# Minibinder edits against a Rhodospirillaceae cyclic nucleotide-binding protein

The target was a cyclic nucleotide-binding protein from a Rhodospirillaceae bacterium.

Target sequence: MEVRKLAVGEVVFTEGDPADNAFILKSGKVKITVQVKDETPRTLLTVGPGSIFGEMALIDDGPRTASVVVLEESEAMVISQTEFEARLKKSDPVIGLLLKIYTDRLREQTAQLAGLLS

Starting binder sequence: MSEDEEEDRELIELMARSMEEMIEEAPPEYREELRAFLEAIENGDDPDFRFIISFAFSLYYKLIAGR

This is the structural model for those sequences.
Amino acid sequence: MEVRKLAVGEVVFTEGDPADNAFILKSGKVKITVQVKDETPRTLLTVGPGSIFGEMALIDDGPRTASVVVLEESEAMVISQTEFEARLKKSDPVIGLLLKIYTDRLREQTAQLAGLLS
Amino acid sequence: MSEDEEEDRELIELMARSMEEMIEEAPPEYREELRAFLEAIENGDDPDFRFIISFAFSLYYKLIAGR
């Protein structure tokens, strides 16, 4: 797995982008934000070392559901879609169903927050 | 122990420490379920299973945080 250094203020990815990787934060701090209609972006979570972000895109091949912005100088492990799929296959593919269910619910919840479902 | 196996172990341990803190801050009604994920990670023999369950914990926690 590759380690990526992240600078304060860096946008790691933007809501709506295509994606083929996820991240595990090794050090530092990032915030996860969503654009809400007619508002400034809303912070959903601030996360520190040991947290996973960007994982939804690996599970359902959908776009990024949120933007991630670096708050403190950070390092992250990059998990490719190929590596994720290989580990899932080796572990227990039934867990993939659970991941998909949670991912679907999160996309719906986030869309409601952003005002996309009226 | 190979470098890859040591890297996985260190990463899983880092995630587990984060999960301990997250569980303590979670609403009480969700702590038993969150603890079950963490216990599966800590007691697992298979690094791939432990890695994948960590993703499930992450998604579930985010669902709770958005309520």

All structures and binding effects here were predicted by models, so experiments might show something different.

## Tyr60→Val/Lys62→Leu

Tyr60→Val/Lys62→Leu, in the binder's third helix, scored far below the starting design. Lys62 had formed a salt bridge with target Glu55, hydrogen-bonded to the backbone of target Ile52 and lain against target Leu45 and Leu106. Leucine, which has no charged tip, kept only Leu106. Val60 still touched target Tyr102, so the lost polar contacts were the more visible cost, though either edit could have contributed.

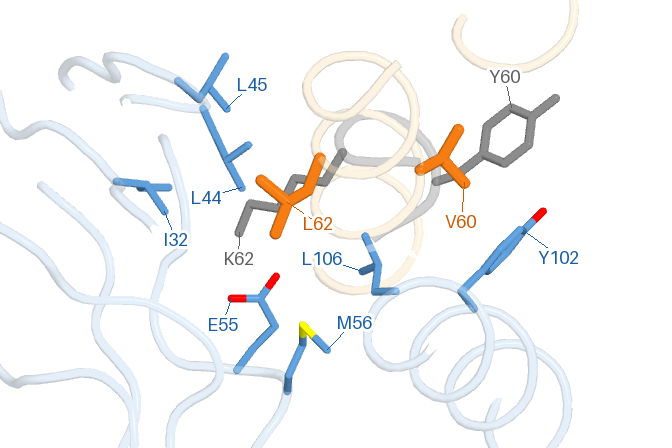
Lys62→Leu and Tyr60→Val near target Leu45, Glu55, Tyr102 and Leu106, with old side chains in gray, new ones in orange and target residues in blue. Each close-up shows one of several predicted models, with close polar atoms joined by dashes; the discussion ignores those that don't recur across predictions.

## Phe55→Leu/Tyr60→Ile

With Phe55→Leu/Tyr60→Ile, predicted affinity was much lower. Leu55 kept the phenylalanine's contacts with target Ile52, Glu55 and Phe84 and added Leu99, while Ile60 stayed against target Tyr102. Binder Leu14, Met15 and Phe37 each lost some packing. The contacts at the edited sites did not explain the drop, but smaller side chains may have filled the space less well than the aromatic rings.

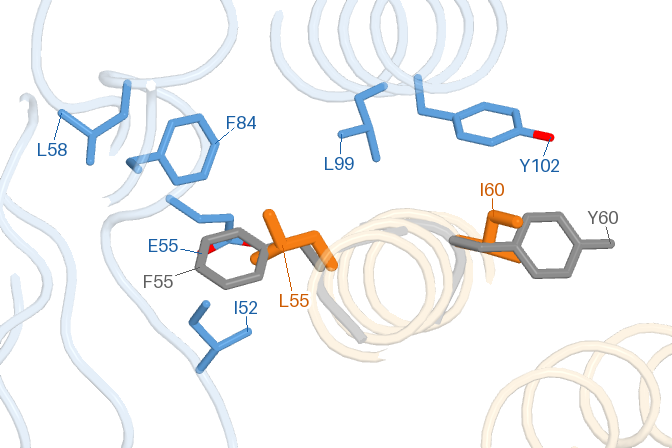
Phe55→Leu and Tyr60→Ile with target Ile52, Glu55, Phe84, Leu99 and Tyr102.

## Tyr60→Gln/Lys62→Arg

Tyr60→Gln/Lys62→Arg was predicted to impair binding relative to the starting design. Arg62 preserved the salt bridge to target Glu55 and the contact with Leu106, but lost Leu45 and the hydrogen bond to the Ile52 backbone. Gln60 still met target Tyr102. Positive charge alone may not have replaced lysine's fit, or the tyrosine ring may have been missed.

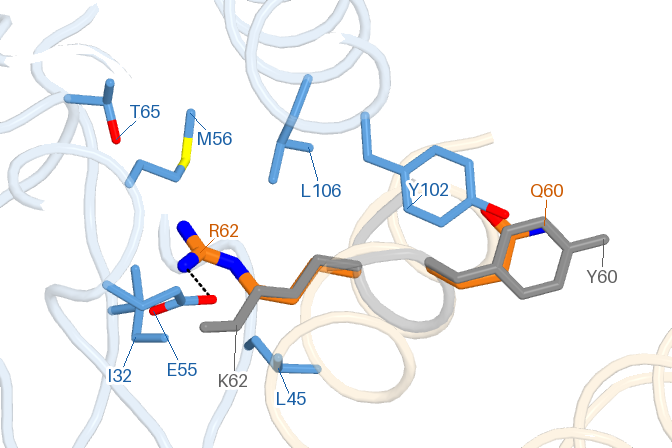
Lys62→Arg and Tyr60→Gln beside target Leu45, Glu55, Tyr102 and Leu106.

## Ile52→Ala/Ala56→Leu

The Ile52→Ala/Ala56→Leu candidate scored below the starting design. In the third helix, binder Ile52 had nestled among target Phe84, Arg87, Leu88 and Ile95, of which alanine reached only Ile95. Leu56 firmed up marginal contacts with target Leu98, Leu99 and Tyr102, but binder Phe37 and Phe51 lost packing. Bulk added one turn along the helix apparently did not make up for the emptied hydrophobic pocket.

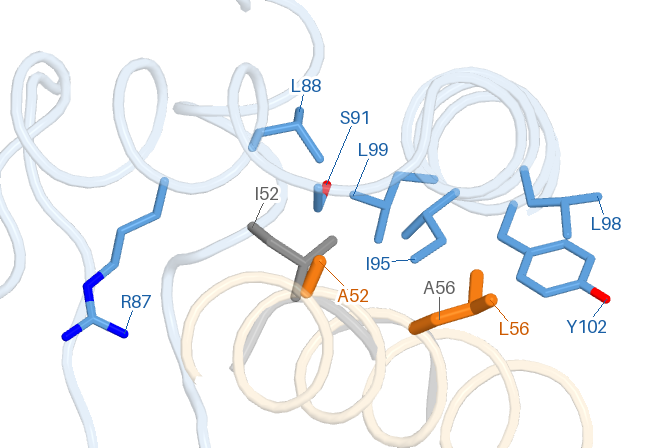
Ile52→Ala and Ala56→Leu among target Arg87, Leu88, Ile95, Leu98, Leu99 and Tyr102.

## Phe51→Asn/Ser54→Phe

Phe51→Asn/Ser54→Phe was expected to hurt binding badly, and the candidate could not be placed on the target with confidence. Phe51 had covered target Met1, Ile24, Ile79 and Arg87, whereas Ser54 had only grazed target Ile52. Losing a ring from a largely hydrophobic patch and adding one where space might be tight were both plausible causes.

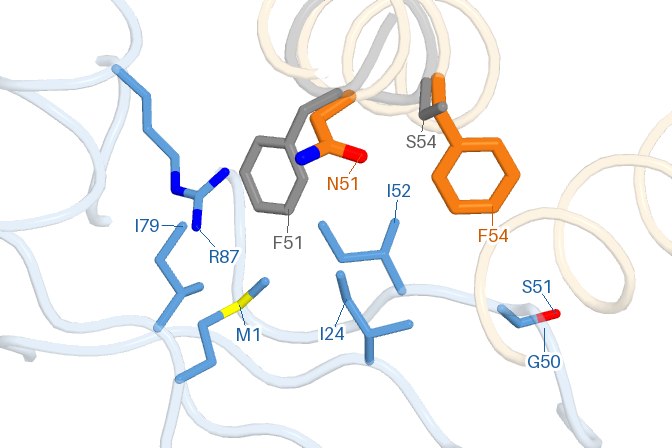
Phe51→Asn and Ser54→Phe with target Met1, Ile24, Ile52, Ile79 and Arg87.

## Phe49→Glu/Gly66→Ser

Predicted affinity was higher with Phe49→Glu/Gly66→Ser, and this candidate became the working design. Phe49 had only brushed target Ser91. Glu49 rested on target Ile95, although it also brought its negative charge near Asp92. At the far end of the third helix, Ser66 hydrogen-bonded to target Gln109, which glycine had hardly reached. Binder Asp48 also gained a salt bridge to target Lys90. These additions may have outweighed the repulsion, but neither edit could be credited alone.

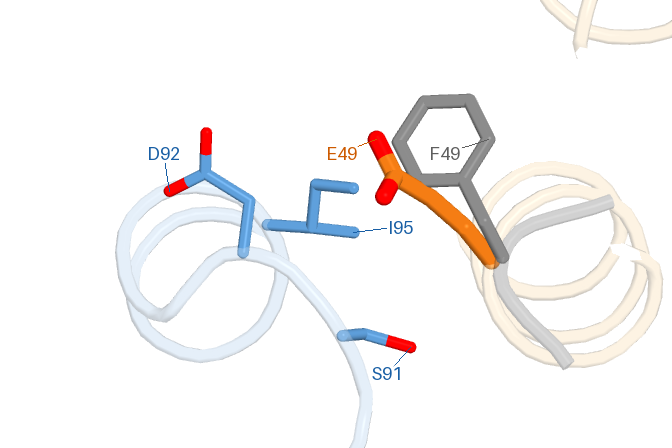
Phe49→Glu next to target Ser91, Asp92 and Ile95.

## Ile52→Glu/Ser58→His

Ile52→Glu/Ser58→His scored far below the working design. Glu52 hydrogen-bonded to target Ser91 and still touched Leu88 and Ile95, but left Phe84 and Arg87. His58 leaned on target Ser51 and Ile52 without serine's hydrogen bond to Glu55. Placing a carboxylate in a hydrophobic pocket probably cost more than its new hydrogen bond returned, and histidine's bulk may have added to the penalty.

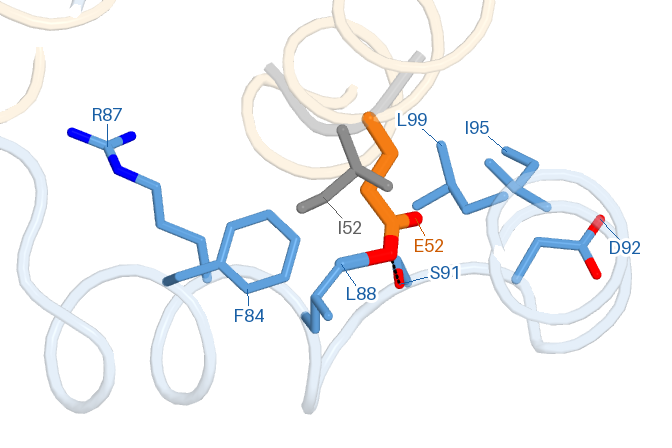
Ile52→Glu among target Phe84, Arg87, Leu88, Ser91 and Ile95.

## Leu14→Val/Arg67→Phe

Leu14→Val/Arg67→Phe was predicted to impair binding severely. Leu14, in the binder's first helix, had lain across target Lys26, Pro49 and Gly50, and the shorter valine scarcely reached Gly50. The terminal Arg67 had only skimmed target Arg42 and Gln109, and Phe67 found no lasting partner. The lost packing at position 14 seemed the likelier cause, though binder Leu63 also lost a backbone hydrogen bond to target Gln109.

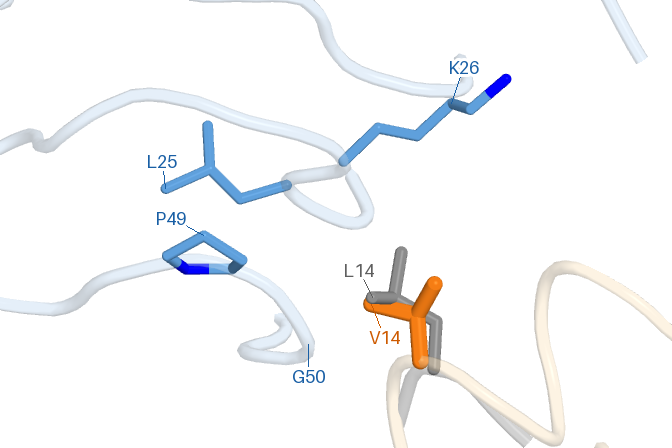
Leu14→Val facing target Lys26, Pro49 and Gly50.

## Asp48→Ala/Lys62→Pro

Asp48→Ala/Lys62→Pro lowered predicted affinity from that of the working design. Ala48 stayed against target Arg87 and Lys90 but could not form aspartate's salt bridges with them. Pro62 retained only target Leu106, giving up Leu45, the Glu55 salt bridge and the hydrogen bond to the Ile52 backbone. Both edits removed charge pairing, and proline may also have distorted the third helix.

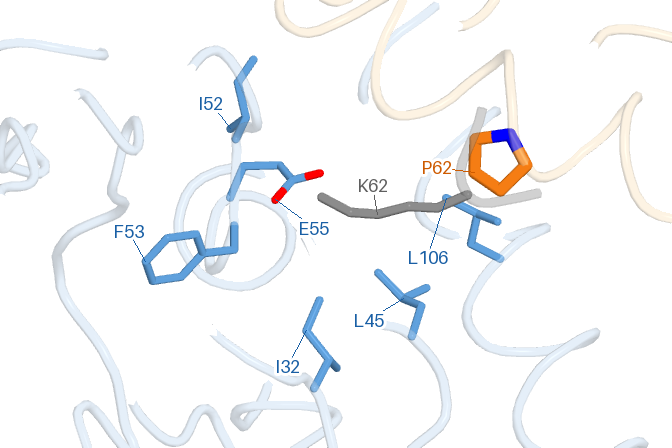
Lys62→Pro near target Leu45, Ile52, Glu55 and Leu106.

## Phe51→Gln/Ser58→Tyr

The Phe51→Gln/Ser58→Tyr candidate scored far below the working design and had no reliable binding mode. Phe51 had sat on target Ile24, Ile79 and Arg87, and Ser58 had fitted against target Ile52 while hydrogen-bonding to Glu55. As with Asn51, a polar amide replaced the ring, suggesting that this patch needed a hydrophobic partner. Both candidates, however, also swapped a serine for a large aromatic residue.

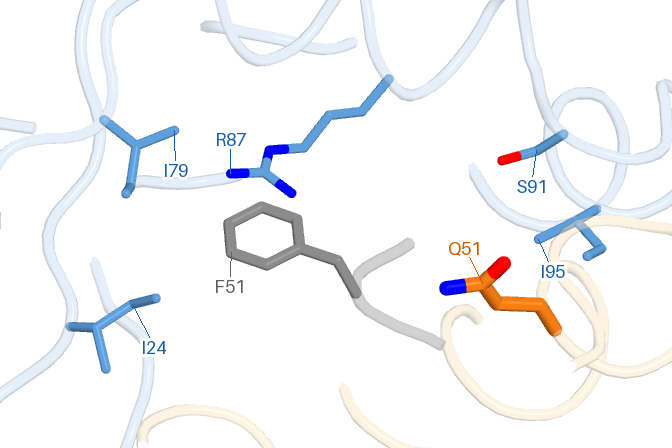
Phe51→Gln, overlaid on the working design's pose, with target Ile24, Ile79 and Arg87.

## Ser58→Thr/Ser66→Val

Ser58→Thr/Ser66→Val left predicted affinity about the same, and the edits were not kept. Thr58 remained against target Ile52 without the hydrogen bond to Glu55. Val66 traded the hydrogen bond to target Gln109 for packing against Gln109 and Leu106. Either neither bond was critical, or new packing, including that of binder Phe55 with target Ile79 and Leu99, offset their loss.

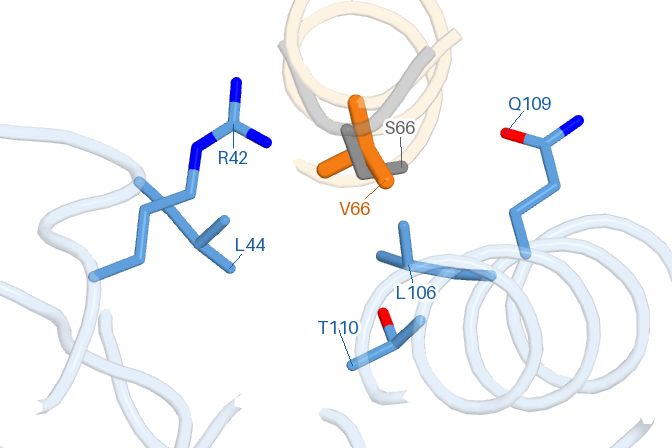
Ser66→Val beside target Leu106 and Gln109.

## Ser18→Asn/Ser66→Leu

Ser18→Asn/Ser66→Leu was predicted to improve binding, and this candidate became the working design. In the first helix, Asn18 kept serine's contact with target Gly50 and hydrogen bond to Ser51, and extended to Pro49. Leu66 gave up the bond to target Gln109 but settled against Leu44, Leu106 and Thr110, with a backbone hydrogen bond to Arg42. Leucine's longer reach plausibly filled a hydrophobic site that valine had only entered, although Asn18 may have shared in the gain.

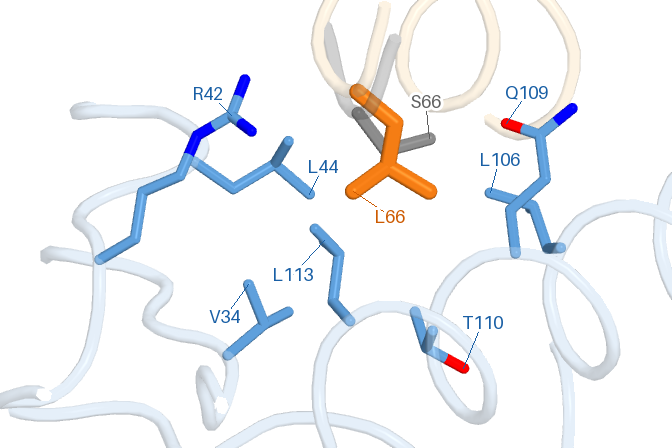
Ser66→Leu among target Arg42, Leu44, Leu106, Gln109 and Thr110.

## Leu14→Lys/Met15→Tyr

Predicted affinity fell sharply with Leu14→Lys/Met15→Tyr. Lys14 lost leucine's packing on target Pro49 and Gly50 and made only faint contact with the like-charged Lys26. Tyr15 kept methionine's contacts with target Ile24 and Gly50 but not Ile52. The first helix probably sat less snugly, and binder Lys62, Ala65 and Leu66 lost contacts as well.

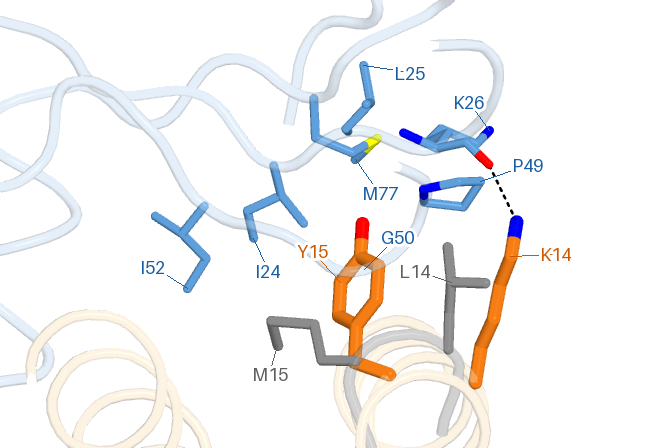
Met15→Tyr and Leu14→Lys with target Ile24, Lys26, Pro49, Gly50 and Ile52.

## Phe37→Met/Glu49→Arg

Phe37→Met/Glu49→Arg scored about level with the working design and was not carried forward. In the second helix, Met37 kept phenylalanine's contact with target Tyr102 but lost Leu98. Arg49 stayed on target Ile95 and formed a salt bridge with Asp92, whose backbone Glu49 had hydrogen-bonded to. Meanwhile binder Asp48 lost its salt bridge to target Lys90. Gains and losses may have cancelled, or charge at position 49 may have mattered little.

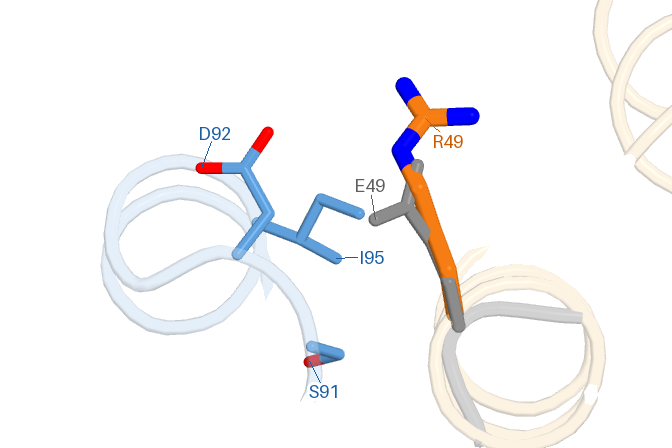
Glu49→Arg next to target Ser91, Asp92 and Ile95.

## Leu14→Tyr/Met22→His

Leu14→Tyr/Met22→His was expected to hurt binding greatly. Tyr14 kept target Pro49 and Gly50 and added both packing and a backbone hydrogen bond with Lys26. His22, like methionine, only grazed target Ser51. These contacts did not account for the result. The larger ring may have shifted the binder, since its Met15, Ser58 and Tyr61 lost contacts, but an effect of His22 could not be excluded.

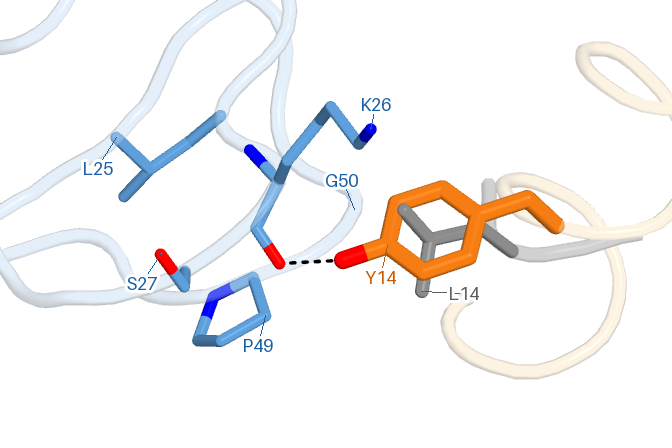
Leu14→Tyr facing target Lys26, Pro49 and Gly50.

## Tyr61→Trp/Leu63→Ile

Tyr61→Trp/Leu63→Ile made little difference to predicted affinity, so the working design stayed as it was. Trp61 lost tyrosine's contact with target Leu45 and held no other consistently. Ile63 matched leucine's packing on target Tyr102, Arg105 and Leu106 and restored a backbone hydrogen bond to Gln109. Position 61 appeared peripheral, and position 63 seemed to accept either branched side chain.

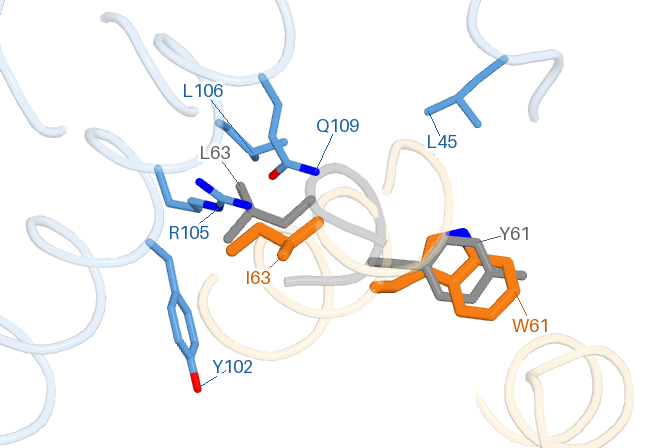
Leu63→Ile and Tyr61→Trp with target Leu45, Tyr102, Arg105, Leu106 and Gln109.

## Met15→Leu/Tyr60→Phe

With Met15→Leu/Tyr60→Phe, predicted binding was essentially unchanged, and the edits were not adopted. Leu15 held on to target Ile24 and Ile52 but lost Gly50. Phe60 lay against target Tyr102 as tyrosine had. Both edits preserved hydrophobic character and approximate size, and the tyrosine's hydroxyl seemed dispensable.

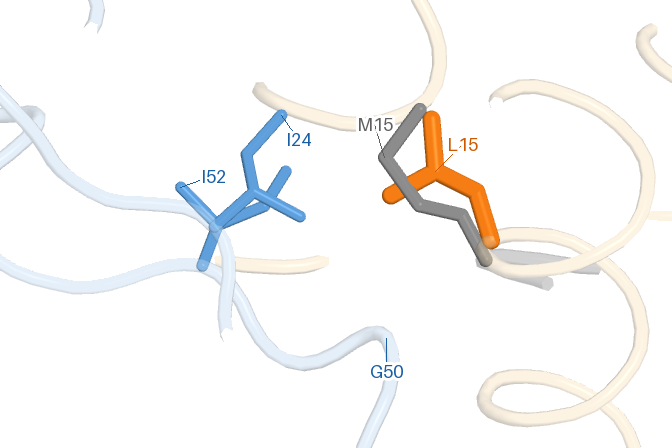
Met15→Leu beside target Ile24, Gly50 and Ile52.

## The final design

The best design overall came from Ser18→Asn/Ser66→Leu and differed from the start by Ser18→Asn/Phe49→Glu/Gly66→Leu. It scored above the starting design, and its interface was predicted with confidence.

Final binder sequence: MSEDEEEDRELIELMARNMEEMIEEAPPEYREELRAFLEAIENGDDPDERFIISFAFSLYYKLIALR

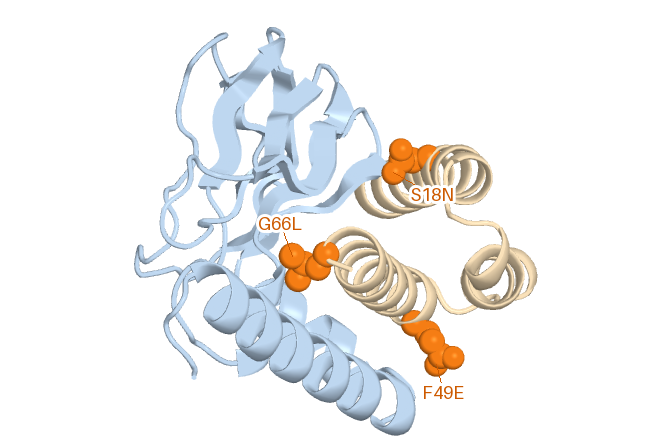
The whole final complex, with the target in pale blue, the binder in pale orange and side chains that differ from the start as orange spheres.

## What the target wants from a binder

Every candidate carried paired edits, so preferences at single positions remained inferences. The predictions favored a hydrophobic face on the binder's third helix: Phe51 over target Ile24 and Ile79, Ile52 between target Phe84, Leu88 and Ile95, and Phe55 against target Ile52 and Phe84. Binder Leu59, never edited, continued that face toward target Leu99, Tyr102 and Leu106, where an aromatic residue at 60 and leucine or isoleucine at 63 fitted. Leu66 extended it to target Leu44 and Thr110.

Among the polar contacts, the predictions favored Lys62, which reached both target Glu55 and the Ile52 backbone, and Asp48, which paired with target Arg87 and Lys90. Position 58 suited a small serine or threonine, while position 49 accepted either charge. On the first helix, the favored arrangement was Leu14 over target Pro49 and Gly50, methionine or leucine at 15, and Asn18 hydrogen-bonded to target Ser51.

The predictions argued against polar residues at binder positions 51 and 52, smaller side chains at 52 and 55, rings at 54 and 58, and non-aromatic residues at 60. Every candidate that replaced Leu14 or Lys62 scored lower, even when the new residue added contacts or kept the charge.